# Designing a minibinder for a Bacillus zinc-finger protein

The target is a zinc-finger domain-containing protein from the Bacillus cereus group, possibly just one domain of it. The site spans several helices and a loop, mixing hydrophobic and charged side chains.

Target sequence: MQAKEKRIKILDLQDYHCKKCDFYGKSYKYCINKCEIGKEIYQLGIKLFEKEANDKIKRREKWKEHCRRAVVMREQGMSYYQISKILDCDSGSLYKYLKKSDFYN

Starting binder, 89 residues: SNEELERILSMQAELDQSIPGEPEIASLGAELFEELKKPNPDSDRVADLASEMVQVGERTLSPEEEDRLKSIKFIAIQAGSRLFRSELQ

Computed backbone of the complex, before any changes:
Amino acid sequence: MQAKEKRIKILDLQDYHCKKCDFYGKSYKYCINKCEIGKEIYQLGIKLFEKEANDKIKRREKWKEHCRRAVVMREQGMSYYQISKILDCDSGSLYKYLKKSDFYN
Amino acid sequence: SNEELERILSMQAELDQSIPGEPEIASLGAELFEELKKPNPDSDRVADLASEMVQVGERTLSPEEEDRLKSIKFIAIQAGSRLFRSELQ
Repeated sequence: MQAKEKRIKILDLQDYHCKKCDFYGKSYKYCINKCEIGKEIYQLGIKLFEKEANDKIKRREKWKEHCRRAVVMREQGMSYYQISKILDCDSGSLYKYLKKSDFYN
Repeated sequence: SNEELERILSMQAELDQSIPGEPEIASLGAELFEELKKPNPDSDRVADLASEMVQVGERTLSPEEEDRLKSIKFIAIQAGSRLFRSELQ
């Protein structure tokens, strides 16, 4: 299920069930542990967080490798535009990530 | 709007009860709920703060604190979902 579909499902469950429930917004222990709708919302939401965390890790590793290669290419006298074409990435983004210490070291 | 604000304040109170002694989580929660109280909250910032709050909780809370972590996660999901409707409009 795509992230947008998970968000829509969470909203549907909230609108059609949880807004009528006496526990909504007041007892999250009940919603997580005793309510099957609450458990479903929890599981969908956790998968959204897992996907976002994985996407951030993939993006960080991609740009770490781009920056490592770009430093060498800059030392060889290449422009950011030339490097961005070789790496198939946006040159403005390349410059931005090269300024971040996390991607150099 | 008054009902929405009451629910935001209720979520904030529940988070505060779940995180005594966790200053990084408390700081992220404060930023999250201040953003949600704005007339036009930034949905990307809300999602980022909610996600970071969960990630810090996973890193810093012990296995004996699983109920606290679950509460933090559910609060983050509930806070983030308040902006899903604006993303769909």

All structures and binding effects described here are computed predictions; none has been measured. Each mutant is made from, and compared with, the best design so far, called the incumbent.

## Mutant 1: M11Y

Q: Binder M11, in helix 1, only grazes target Y28. Is M11Y neutral for binding?

A: No, it is predicted to be beneficial, and it becomes the incumbent. Y11 rests against target G25 and Y28 and hydrogen-bonds to the G25 backbone. In this background, a ring probably fills the space better.

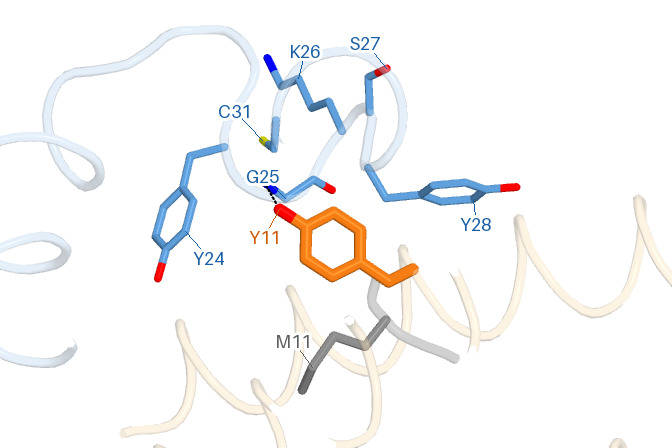
M11Y with the old binder overlaid on the new pose: old side chain gray, new one orange, and target residues, including G25 and Y28, blue. The close-ups each come from a single predicted structure, whose polar contacts are dashed; the discussion ignores those that don't recur across predictions.

## Mutant 2: Y11F

Q: Binder Y11 touches target G25 and Y28. Would Y11F, which removes its hydroxyl, make the binder better?

A: Probably not; predicted binding looks unchanged. F11 loses the hydrogen bond but contacts target Y24, G25 and Y28, suggesting the hydroxyl is dispensable. Y11 stays.

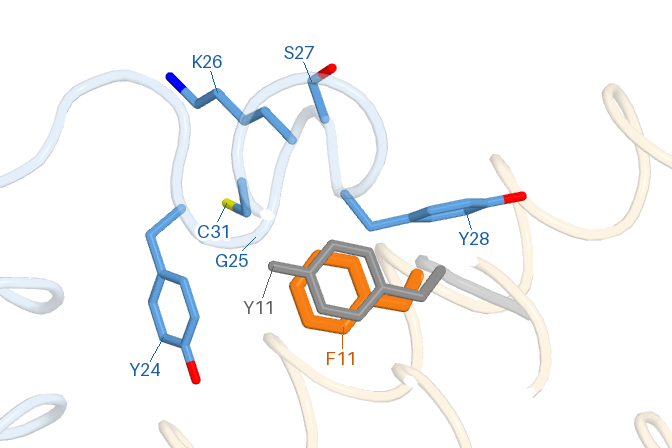
Y11F beside target Y24, G25 and Y28.

## Mutant 3: S81M

Q: Binder S81, in helix 4, lightly brushes target R7, I10, L11 and Q14. Does S81M represent an improvement?

A: No; modelled binding is neither better nor worse. Methionine settles against target R7, I10 and L11, but these contacts bring no evident benefit.

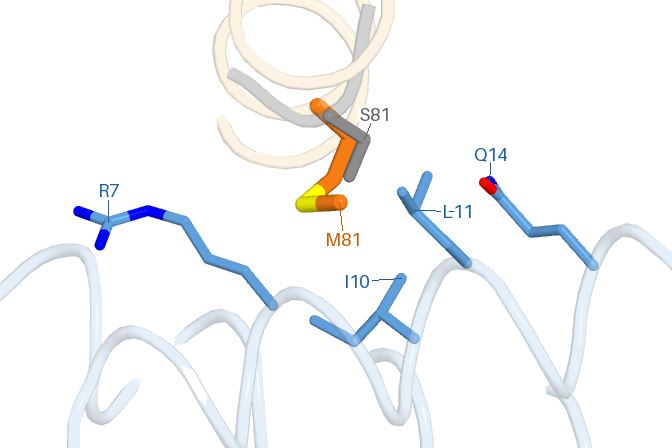
S81M beside target R7, I10, L11 and Q14.

## Mutant 4: S51I

Q: Binder S51, in helix 3, lies against target F49. Is S51I a neutral change?

A: No, the prediction is a gain, and I51 joins the incumbent. It keeps target F49 and reaches A53, K56 and I57. A branched hydrocarbon likely suits this largely nonpolar patch better than a small hydroxyl group.

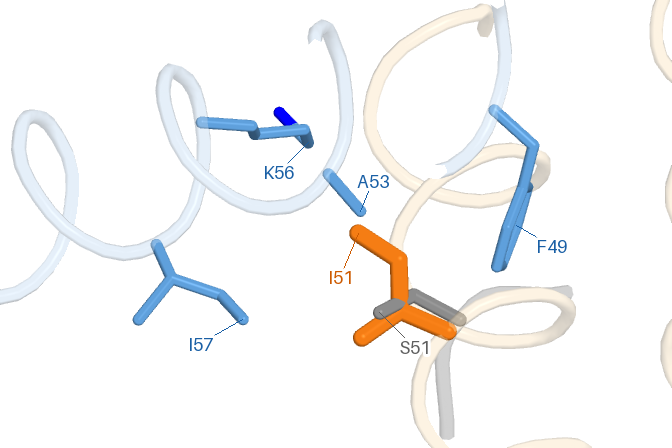
S51I among target F49, A53, K56 and I57.

## Mutant 5: Y11M

Q: Binder Y11 now leans on target Y28. Would the reversion Y11M make the binder better?

A: Probably not; it is predicted to be worse. Methionine still contacts target G25 and Y28, so the cause is unclear, though binder A47 and V54 lose their contacts elsewhere.

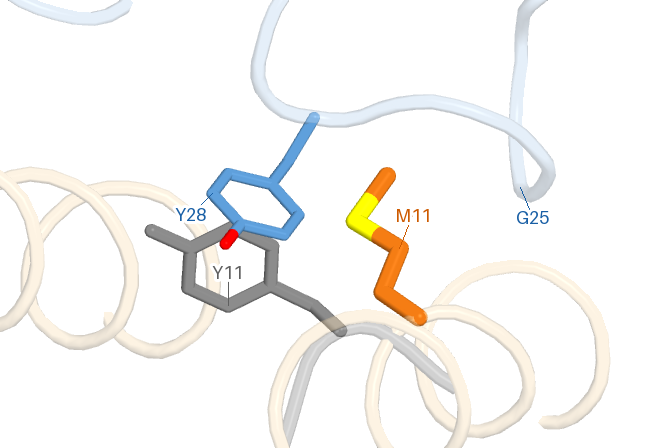
Y11M beside target G25 and Y28.

## Mutant 6: R85F

Q: Binder R85, in helix 4, touches target L11 and forms a salt bridge with D15. Does R85F improve binding?

A: No, the prediction is a large regression. F85 finds no stable partner, and neighbouring binder F84 loses target I8 and L11. The charge pair probably anchors this end of the helix.

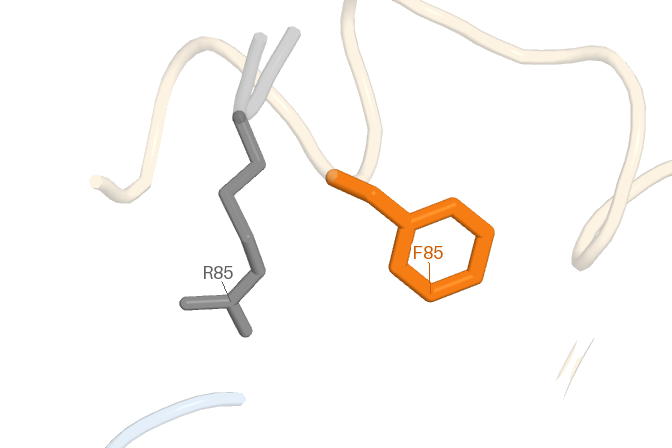
R85F, with the old binder overlaid on the new pose and no target residue near enough to draw.

## Mutant 7: R68D

Q: Binder R68, in helix 4, has no lasting contact with the target. Is R68D neutral for binding?

A: No, it is computed to help, and the incumbent takes on D68. Aspartate forms a salt bridge with target K29, while binder D67 gains a hydrogen bond to target N33. Reversing the charge likely lets this position attract the lysine.

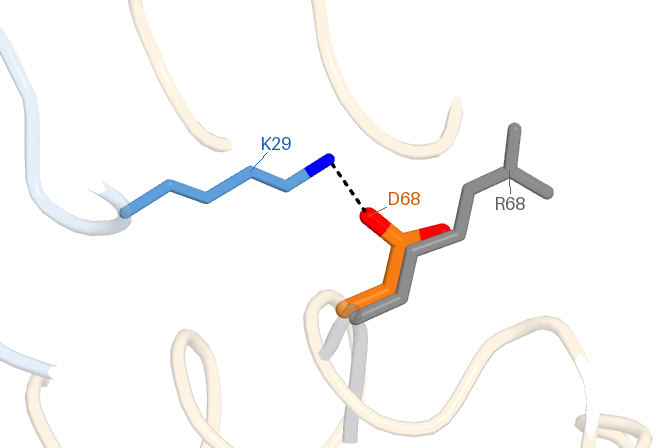
R68D beside target K29.

## Mutant 8: S81Q

Q: Binder S81 still skims target R7, I10, L11 and Q14. Would S81Q make the binder better?

A: Probably not; the prediction is about the same. Glutamine hydrogen-bonds to target R7 and touches I10, while binder D67 loses its bond to target N33. As with methionine, a longer reach yields no net gain.

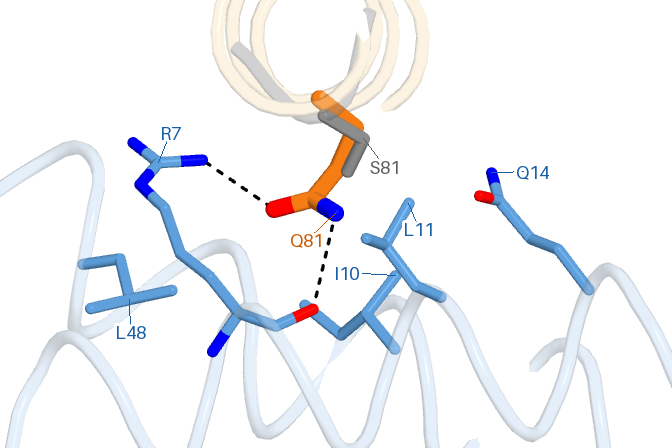
S81Q near target R7, I10, L11 and Q14.

## Mutant 9: I51F

Q: Binder I51 nestles among target F49, A53, K56 and I57. Does I51F represent an improvement?

A: No, a predicted regression. The ring trades target F49 for R60. Binder D44 and D48 lose salt bridges to target K56 and R60, respectively, although binder E52 gains one. Phenylalanine may be too bulky to sit as isoleucine does.

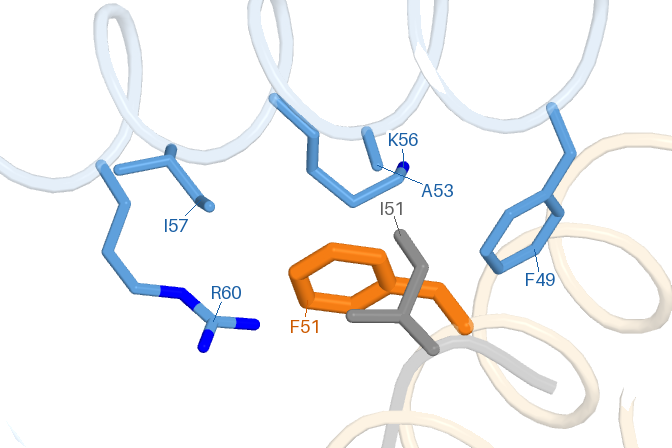
I51F among target F49, A53, K56, I57 and R60.

## Mutant 10: F74D

Q: Binder F74, in helix 4, contacts target Y24, C31, I32, I41 and Y42. Is F74D a neutral change?

A: No, it is predicted to be severely detrimental. The binder cannot be placed reliably, so its new contacts are unknown. Putting a charge in place of a ring in this hydrophobic pocket is probably very costly.

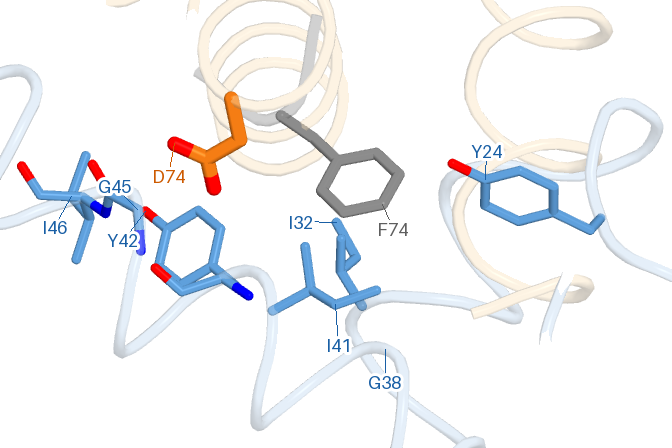
F74D overlaid on the incumbent's pose, near target Y24, I32, I41 and Y42.

## Mutant 11: Y11M

Q: With binder D68 present, Y11 lies against target Y28 and hydrogen-bonds to it through its own backbone. Would Y11M help now?

A: Probably not; modelled binding looks unchanged, though methionine scarcely reaches target Y28. The same mutation is unfavorable in mutant 5, so the ring's value seems to depend on the rest of the binder.

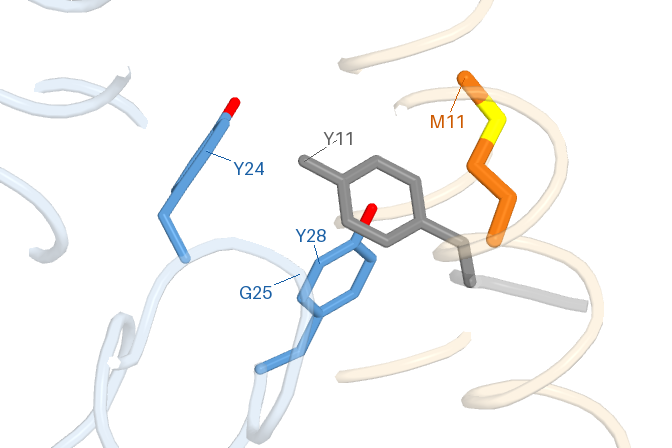
Y11M near target Y24, G25 and Y28.

## Mutant 12: F74W

Q: Binder F74 occupies the pocket around target I32, I41 and Y42. Does F74W improve binding?

A: No; it is predicted to be neither better nor worse. Tryptophan keeps most pocket contacts, exchanging target Y24 for Y28 and G38. The pocket apparently accepts either aromatic side chain.

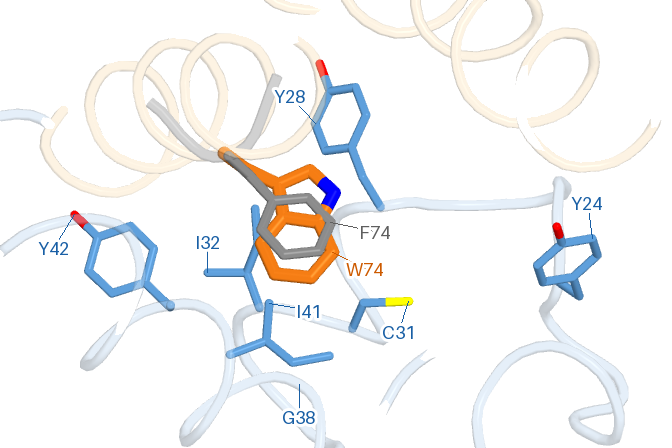
F74W among target Y28, C31, I32, G38, I41 and Y42.

## Mutant 13: Y11F

Q: Binder Y11 meets target Y28 through packing and a backbone hydrogen bond. Is Y11F neutral in this incumbent?

A: Yes, the prediction is neutral. F11 stays against target Y28 without that bond, again suggesting that either ring will serve.

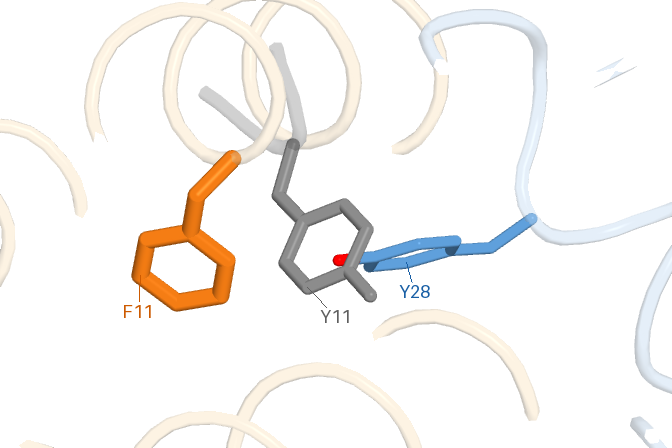
Y11F beside target Y28, with the old binder overlaid on the new pose.

## Mutant 14: D44Q

Q: Binder D44, in helix 3, forms a salt bridge with target K56. Would D44Q make the binder better?

A: Probably not; predicted binding looks worse. Glutamine only grazes target K56 and R59, and the bridge from binder D68 to target K29 also disappears. Losing the negative charge is the likely cause.

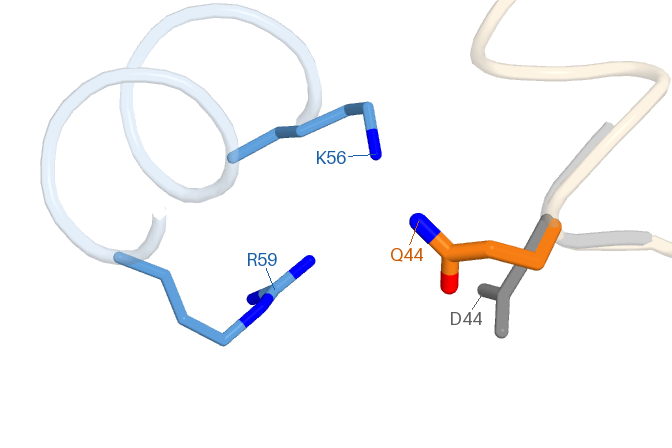
D44Q near target K56 and R59.

## Mutant 15: K73W

Q: Binder K73, in helix 4, lies along target Y42 and I46. Does K73W represent an improvement?

A: No, a major predicted regression, with no dependable model of the complex. Lysine's slender, flexible chain may fit where a rigid double ring cannot.

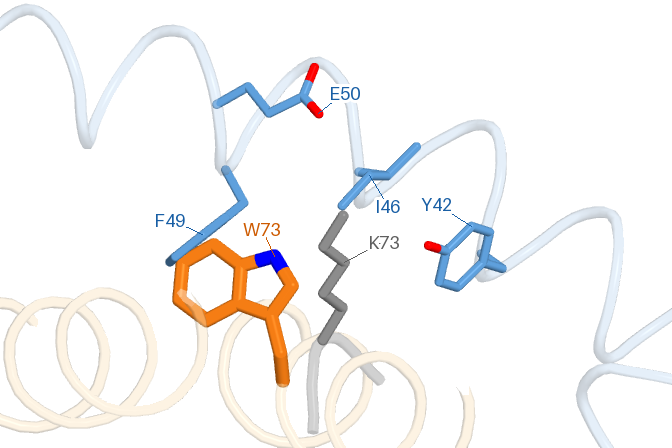
K73W overlaid on the incumbent's pose, near target Y42, I46, F49 and E50.

## Mutant 16: N2S

Q: Binder N2, at the start of helix 1, has no stable partner on the target. Is N2S neutral for binding?

A: Yes, it is predicted to be neutral. Serine finds no partner either, presumably because this position lies outside the interface.

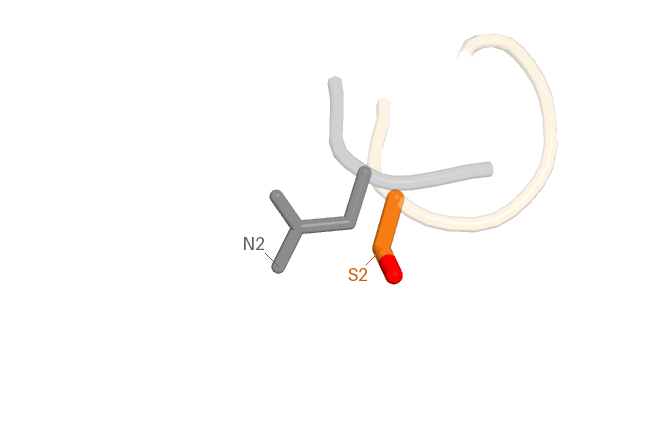
N2S, with no target residue near enough to draw.

## Mutant 17: Q55V

Q: Binder Q55, in helix 3, just brushes target I57. Would Q55V make the binder better?

A: Probably not; computed binding looks unchanged. Valine makes no lasting contact, and there was apparently little to lose.

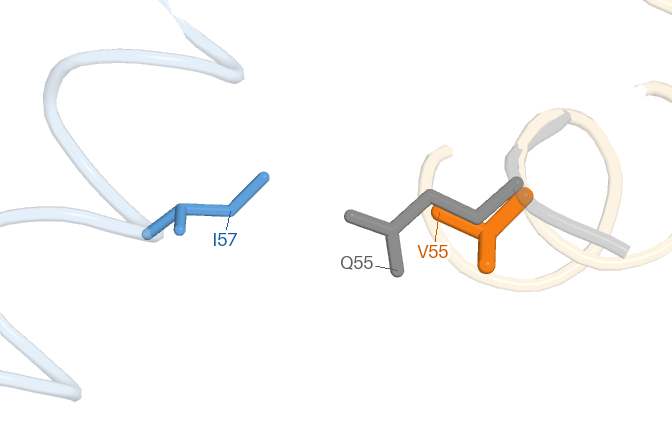
Q55V near target I57.

## Mutant 18: D44L

Q: Binder D44 pairs with target K56. Does D44L improve binding?

A: No, it is a predicted regression. Leucine has no stable contact, and binder D48 loses its bridge to target R60. Both uncharged replacements fare worse, which points to the charge as what matters.

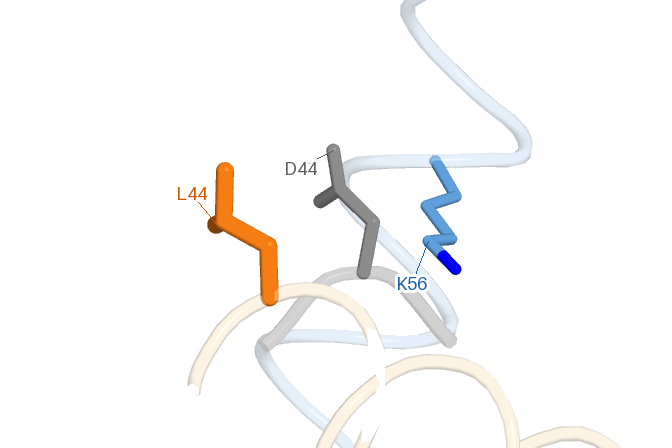
D44L near target K56.

## Mutant 19: S10K

Q: Binder S10, in helix 1, touches target G25 and hydrogen-bonds to its backbone. Is S10K a neutral change?

A: Yes, predicted binding holds about level. Lysine still touches target G25 without the hydrogen bond, so that bond probably contributes little.

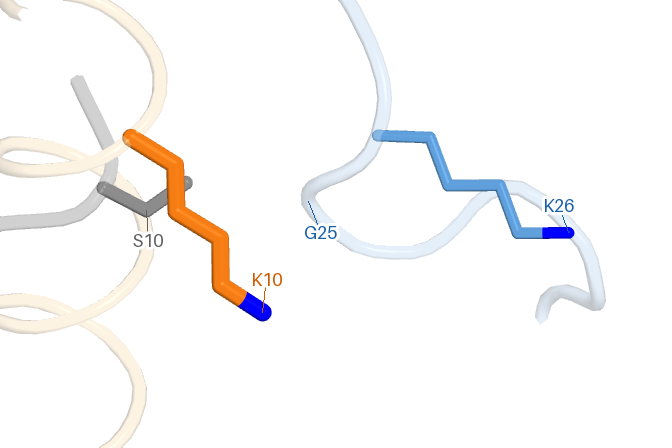
S10K beside target G25 and K26.

## The final design

The best design is mutant 7, which carries M11Y, S51I and R68D. It is predicted to bind far better than the start, with a confidently modelled interface.

Final sequence: SNEELERILSYQAELDQSIPGEPEIASLGAELFEELKKPNPDSDRVADLAIEMVQVGERTLSPEEEDDLKSIKFIAIQAGSRLFRSELQ

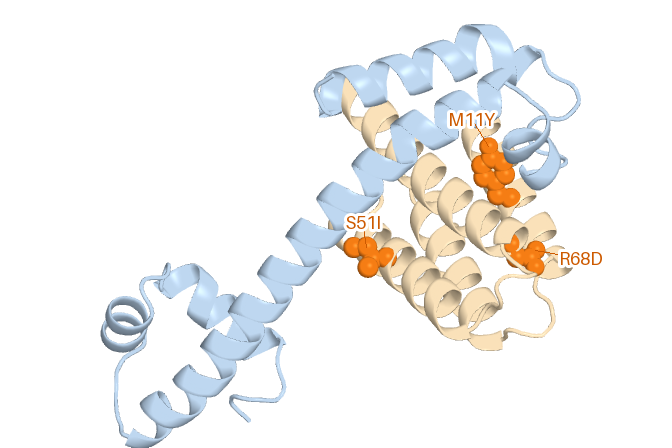
The whole final complex, with the target pale blue, the binder pale orange, and binder Y11, I51 and D68 as orange spheres.

## What this target wants from a binder

The predictions favor an interface centred on binder helix 4. Position 74 suits an aromatic side chain, phenylalanine or tryptophan, in the pocket around target I32, I41 and Y42. A slender lysine at 73 lies across target Y42 and I46. On helix 3, position 51 does best with a medium-sized hydrophobic residue, isoleucine, against target F49 and I57.

Around this core, the models favor complementary charges: binder R85 with target D15, binder D68 with target K29, and binder D44 with target K56. On helix 1, tyrosine or phenylalanine at 11 suits target Y28, although the advantage over methionine depends on the background. Binder positions 2, 10, 55 and 81 tolerate the mutations tried, without gain.

The predictions argue most strongly against aspartate at 74, tryptophan at 73 and phenylalanine at 85. They also disfavor a bulky ring at 51 and removing the negative charge at 44.